Q: The target is a DUF551 domain-containing protein, with this sequence: MKQTLEEAKREYIEKHVSRNEYASFGAAFEAGVKWKSEQSPWIKAKDQLPDVDENDISEQSEPVLVILSAKGHYEPEILVYNKYYHVWDTADADDYSCNISDDDLWMPIPKFNN

The starting minibinder is: DLRRKHRELIALIAETRAGIADSEYMIRRYDRDGVGSGDEARDYARHKRRAAKLRMFLAMDLERLARFDAQLQ

The two are predicted to dock like this:
């Protein structure tokens, strides 16, 4: 039976807050990624890219979680899809962008109050 | 609306040029004064990457602007 995001969030909070008030951002982030992967949520960039606001000249998506195939590791990054430049761009830091590979994986960021 | 997107593109180009100028100013400061700390070394590298990114975006934006200008003639 497939668990909803809200059930998974509630279970995670109850387990970890009661035992560890100092749970790191990294541990919470990894738990969210793991839960979503067990629901088979990762999308290949060759199959689909995030929706963009085509009314805006920027043509950027909302932030999404991305696993870049070129880096060869599983840690996701929070990036935006820019349709016009056809890149993953940084969401928070105005630093770098990278080309989109067909094998990049992405998913929407899980919402805890949906 | 083509005319609205044209105005927005002009504004985006101006913002991109300002970002390039900001990063190139910081690069010149670091070139002149050196980097004194690990934090400054990382900031210097970041501005170099940012300037390169924004120059690539600017080139693409200018090509798009030329297409808008042709369509609005």

A: Every structure and binding outcome here is computed from models of the complex, not measured.

Q: If L9F is the only change to the starting binder, our first template, does binding stay the same?

A: No, it is predicted to decrease. The binder's L9, on helix 1, rests against target I57. The candidate cannot be placed reliably, so it is only an inference that the larger, rigid ring fits less well there.

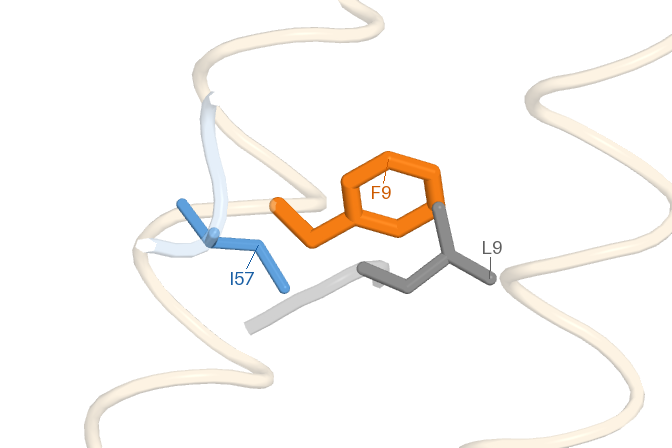
Binder replacement L9F beside target I57, with the old side chain gray, the new one orange and the target residue blue. The close-ups each come from a single predicted structure, whose polar contacts are dashed; a bond that most other predictions lack is treated as absent in the text.

Q: Is E8Y with L9E, R49K and F57M an upgrade over the template?

A: No, it is a large predicted downgrade. In the template, E8 and L9 touch target I57, R49 forms a salt bridge with target D95, and F57 lies against target Y85, V87 and D89. No dependable arrangement emerges for the candidate. Replacing a leucine with a charge and removing an aromatic ring could both cost packing.

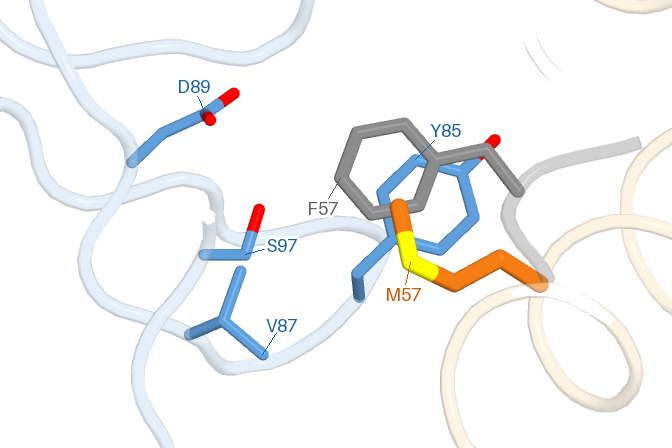
Binder replacement F57M with target Y85, V87, D89 and S97.

Q: Would M56T with M60T tighten or loosen the grip on the target?

A: Loosen it, the models suggest. On binder helix 2, M56 only grazes target S97, while M60 nestles against target Y84 and Y85. The new contacts are uncertain, but threonine has less reach than methionine and suits a helix less well.

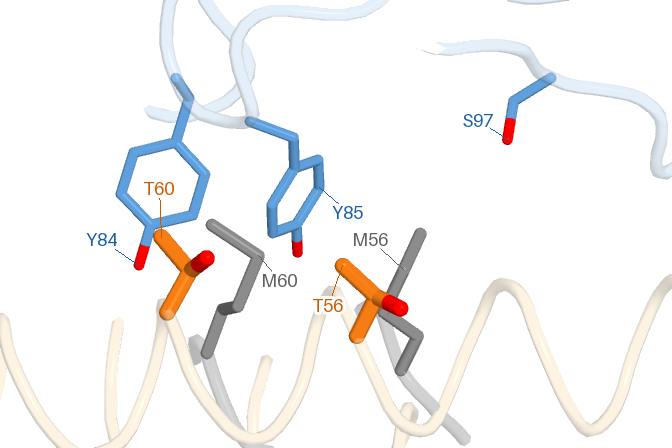
Binder replacements M60T and M56T with target Y84, Y85 and S97.

Q: Is the F57I candidate likely to gain or lose affinity?

A: It is predicted to lose a great deal. The binder's F57, on helix 2, spans target Y85, V87 and D89, and this replacement alone leaves the complex poorly defined. Isoleucine is also hydrophobic, so the patch probably needs the flat shape and reach of the ring.

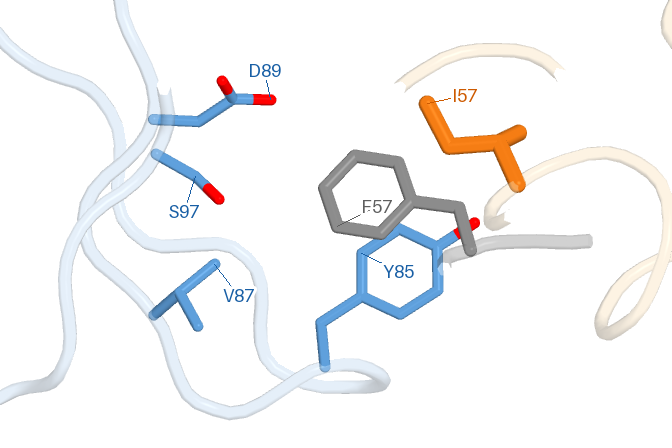
Binder replacement F57I with target Y85, V87, D89 and S97.

Q: Do R46N and D61I disrupt association with the target?

A: Yes, severely, according to the prediction. On binder helix 2, R46 brushes target D94 and D95, while D61 touches target Y85 and hydrogen-bonds to it. Where the candidate sits is unclear. Isoleucine's side chain cannot make that bond, and asparagine removes a positive charge near two acids, so either could contribute.

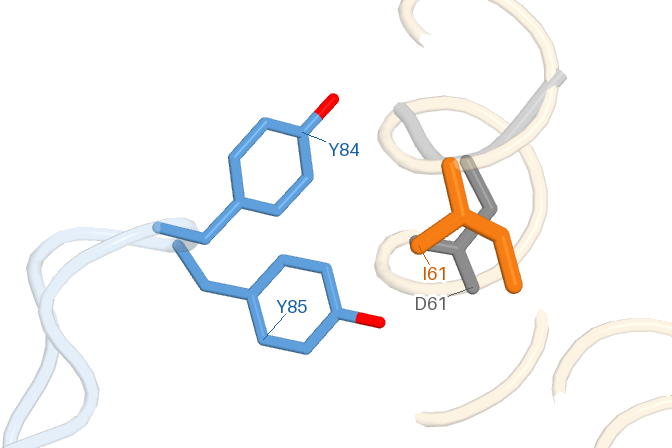
Binder replacement D61I, overlaid on the template's pose, with target Y84 and Y85.

Q: If K5R, D22F, M60F and L62I are the only differences from the template, is binding unchanged?

A: No, it is expected to fall. Binder K5 hydrogen-bonds to the backbone of target E54 and touches target I57, and binder M60 meets target Y84 and Y85. The other two positions have no lasting contact. Without a trustworthy model of this candidate, the contacts cannot say which replacement matters.

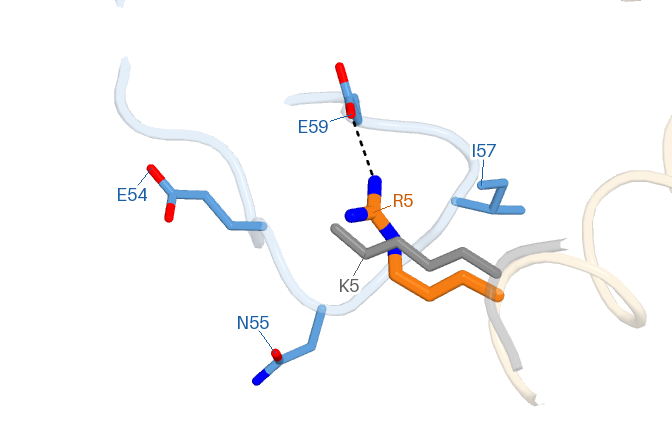
Binder replacement K5R with target E54, N55, I57 and E59.

Q: Are E8M, D61N, R64E and R67K together an upgrade?

A: No, they are a steep computed downgrade. Binder R64 hydrogen-bonds to the backbone of target I57 and lies against that residue and target Y84. Binder E8 also touches target I57, D61 bonds to target Y85, and R67 skims target Y84. The new geometry is unresolved, though reversing a charge to negative beside an acidic target loop is a plausible cost.

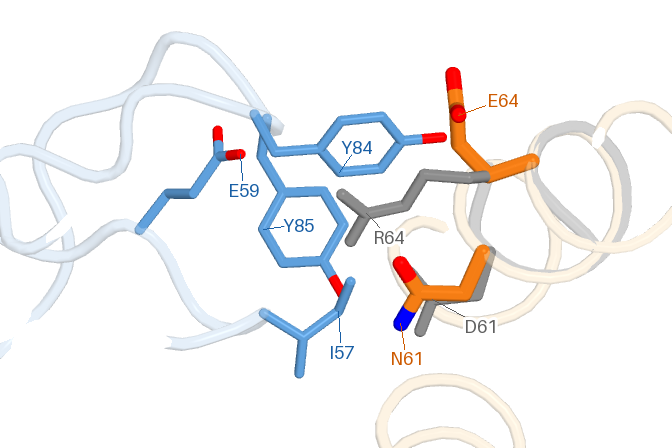
Binder replacements R64E and D61N, overlaid on the template's pose, with target I57, E59, Y84 and Y85.

Q: Would E8D with A11P tighten or loosen the grip?

A: Loosen it, by prediction. Binder E8 touches target I57 and sits near the like charge of target D56, while binder A11 makes no consistent contact. The candidate has no clear placement. Proline lacks the backbone hydrogen that a helix relies on, so it may distort helix 1.

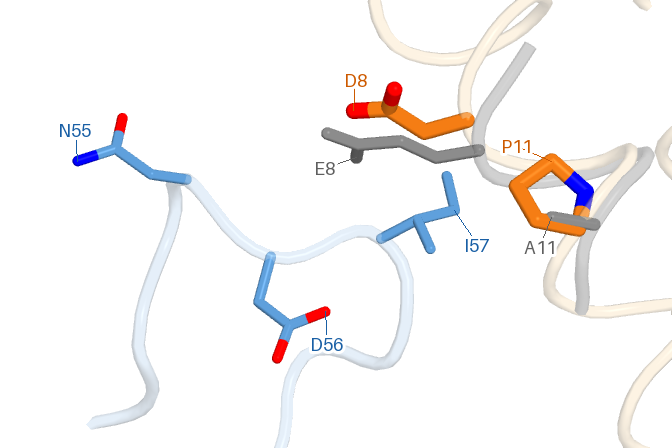
Binder replacements E8D and A11P with target N55, D56 and I57.

Q: Is a candidate with K5L and E8D likely to gain or lose affinity?

A: It is predicted to gain, and it becomes the template. Binder L5 gives up lysine's hydrogen bond to the backbone of target E54 but still meets target I57, now with a wholly nonpolar side chain. Binder D8 also keeps that contact, and the close approach to the negative target D56 disappears. Better hydrophobic matching and less repulsion could both help, though their shares cannot be separated.

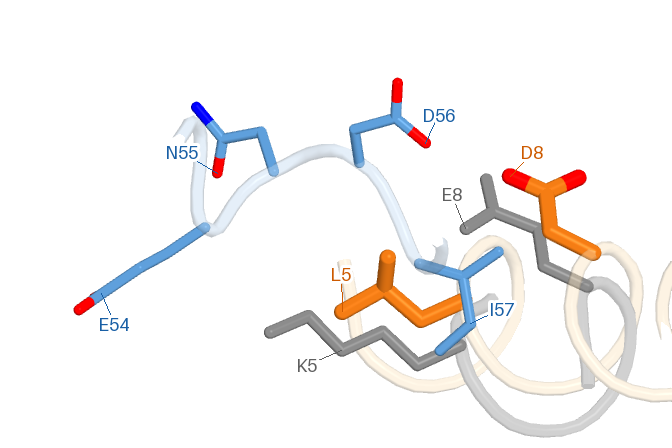
Binder replacements K5L and E8D with target E54, N55, D56 and I57.

Q: Does F57W disrupt this template's association with the target?

A: Yes, modelled association weakens. The binder's tryptophan still lies against target Y85 and D89 but loses phenylalanine's contact with target V87. The larger ring seems to fit the patch less well, despite being aromatic.

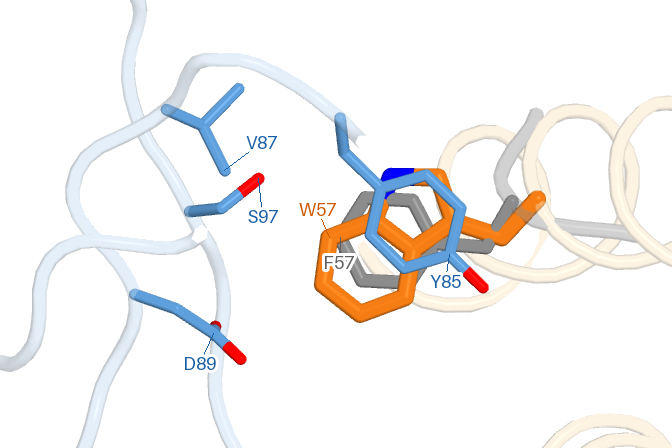
Binder replacement F57W with target Y85, V87, D89 and S97.

Q: If only R4K and F57L differ from the template, does binding hold?

A: No, predicted binding drops sharply. Binder R4 hydrogen-bonds to the backbone of target N55, and binder F57 covers target Y85, V87 and D89. The candidate's contacts cannot be read with confidence. Losing the ring is a reasonable suspect given F57I, but the shorter lysine may also matter.

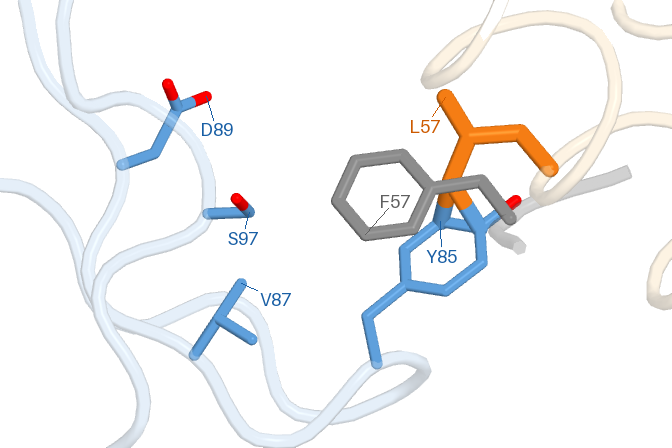
Binder replacement F57L with target Y85, V87, D89 and S97.

Q: Is the combination of L9Y, K53N, F57W and F68L an upgrade?

A: No, it is a major downgrade in the models, with no settled binding position. Binder L9 and F68 both touch target I57. Binder K53 forms a salt bridge with target D89 and lies along target Y96 and S97, and a short, neutral asparagine cannot supply that bridge. F57W is already unfavorable alone, and the other replacements appear to deepen the loss.

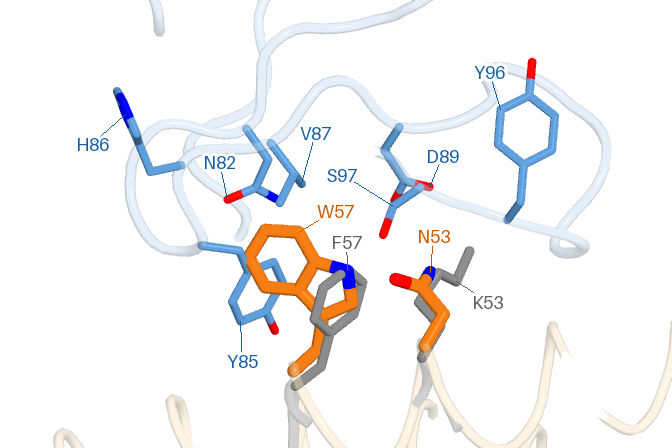
Binder replacements K53N and F57W, overlaid on the template's pose, with target residues including Y85, V87, D89, Y96 and S97.

Q: Would L12M tighten or loosen the grip?

A: Tighten it, the prediction says, so L12M joins the template. On binder helix 1, L12 only just reaches target I57 and Y85, whereas M12 settles against target I57 and S58. The longer, flexible side chain probably fills space beside this loop that branched leucine cannot.

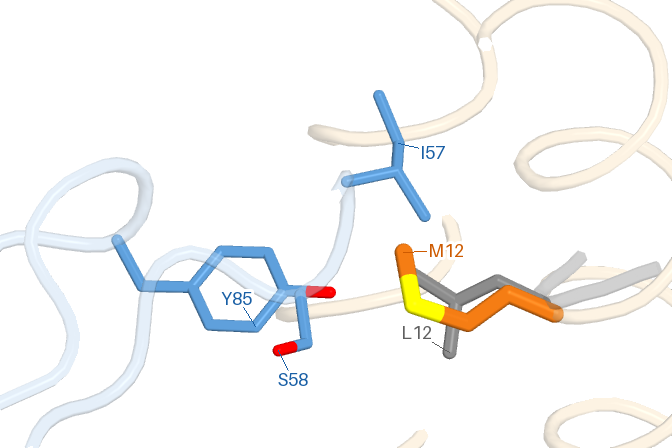
Binder replacement L12M with target I57, S58 and Y85.

Q: With R17Q, H47Q, A51L and M56F, is the binder likely to gain or lose affinity?

A: It is expected to gain, and all four pass into the template. Binder positions 17, 47 and 51 have no persistent target contact before or after. Position 56 trades a glancing contact with target S97 for equally light ones with target Y85 and V87. Elsewhere, binder R46 and K53 gain hydrogen bonds to the backbones of target D94 and D95, respectively. Helix 2 may sit a little differently, but no single replacement can take the credit.

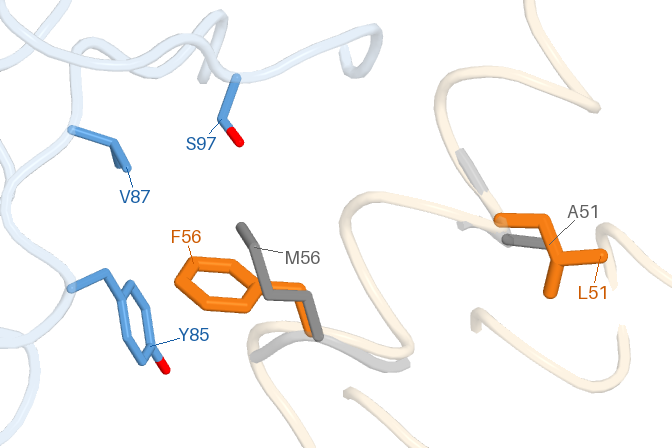
Binder replacements M56F and A51L with target Y85, V87 and S97.

Q: Does F57R disrupt association?

A: Yes, computed association is much weaker. The binder's arginine keeps contact with target Y85, forms a salt bridge with target D89 and hydrogen-bonds to target S97, but no longer covers target V87. Binder M12 also comes away from target I57 and S58, and binder R46 swaps its hydrogen bond to target D94 for a salt bridge. The new polar contacts apparently cannot repay the lost packing.

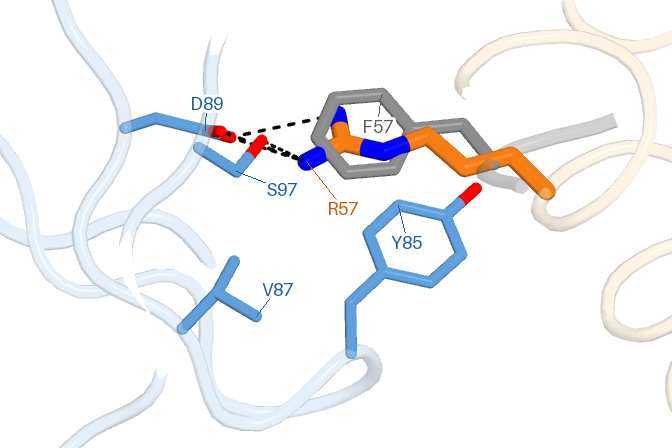
Binder replacement F57R with target Y85, V87, D89 and S97.

Q: If L2I, H6K, M60F and R67E are the only differences, does binding remain the same?

A: No, it is predicted to decrease greatly. Binder positions 2 and 6 make no regular contact either way. Binder F60 still meets target Y84 and Y85, but the hydrogen bond from its backbone to Y84 is gone, as is the one from binder R67. Although binder D61 gains a bond to that tyrosine, binder R4 loses target N55, and L5 and L9 lose target I57. This suggests a shift that pulls helix 1 off the target loop.

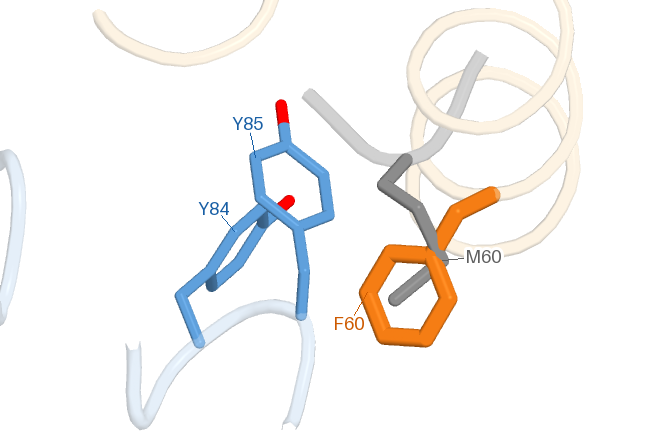
Binder replacement M60F with target Y84 and Y85.

Q: Is R46D with R49S an upgrade over the template?

A: No, it is a large predicted downgrade. Binder R46 hydrogen-bonds to the backbone of target D94, whereas D46 puts a negative charge near target D95. Binder S49 bonds to the backbone of target D95 but gives up arginine's salt bridge to it and contact with target Y96. Binder K53 also loses target D95, and M12 loses target S58. This acidic stretch appears to favor long, positive partners.

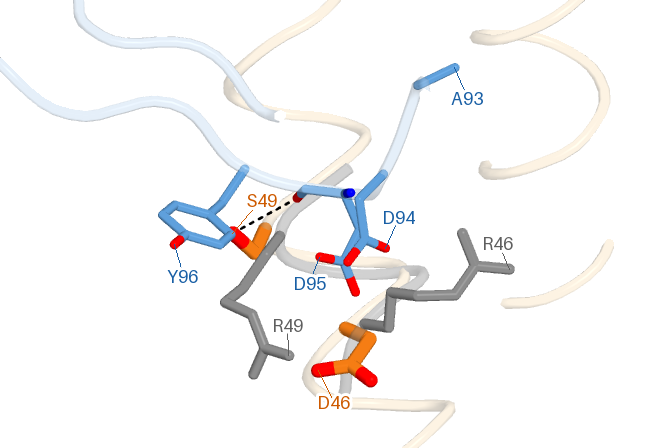
Binder replacements R46D and R49S with target A93, D94, D95 and Y96.

Q: Which design comes out best overall?

A: The template carrying K5L, E8D, L12M, R17Q, H47Q, A51L and M56F. It is predicted to bind far better than the start, and its interface is modelled with confidence.

Its sequence is: DLRRLHRDLIAMIAETQAGIADSEYMIRRYDRDGVGSGDEARDYARQKRRLAKLRFFLAMDLERLARFDAQLQ

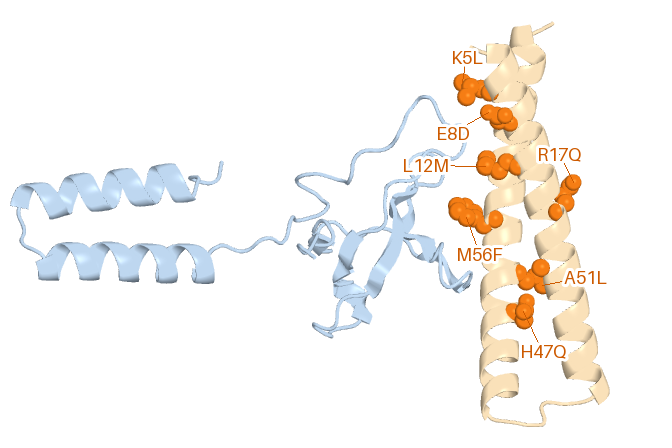
The whole final complex, with the target pale blue, the binder pale orange and the side chains that differ from the start as orange spheres.

Q: What does this target want from a binder?

A: The predictions favor a largely nonpolar cradle around target I57, formed by binder L5, L9, M12 and F68. Alongside it, the short binder D8 stays clear of target D56, while binder R4 and R64 hydrogen-bond to the loop's backbone and R64 pairs with target E59.

Over target Y85, V87 and D89, they favor phenylalanine at binder position 57, where isoleucine, tryptophan and arginine each fare worse alone. Nearby, target Y84 and Y85 suit a flexible binder M60 and hydrogen bonds from binder D61 and R67. The acidic target D89, D94 and D95 call for long, positive side chains, supplied by binder R46, R49, R50 and K53.

The predictions argue against trading the phenyl ring for polar contacts, or placing a ring at binder position 9. More tentatively, since these replacements come in groups, they disfavor acids at binder positions 46, 64 and 67, threonine or phenylalanine at 60, and proline within helix 1.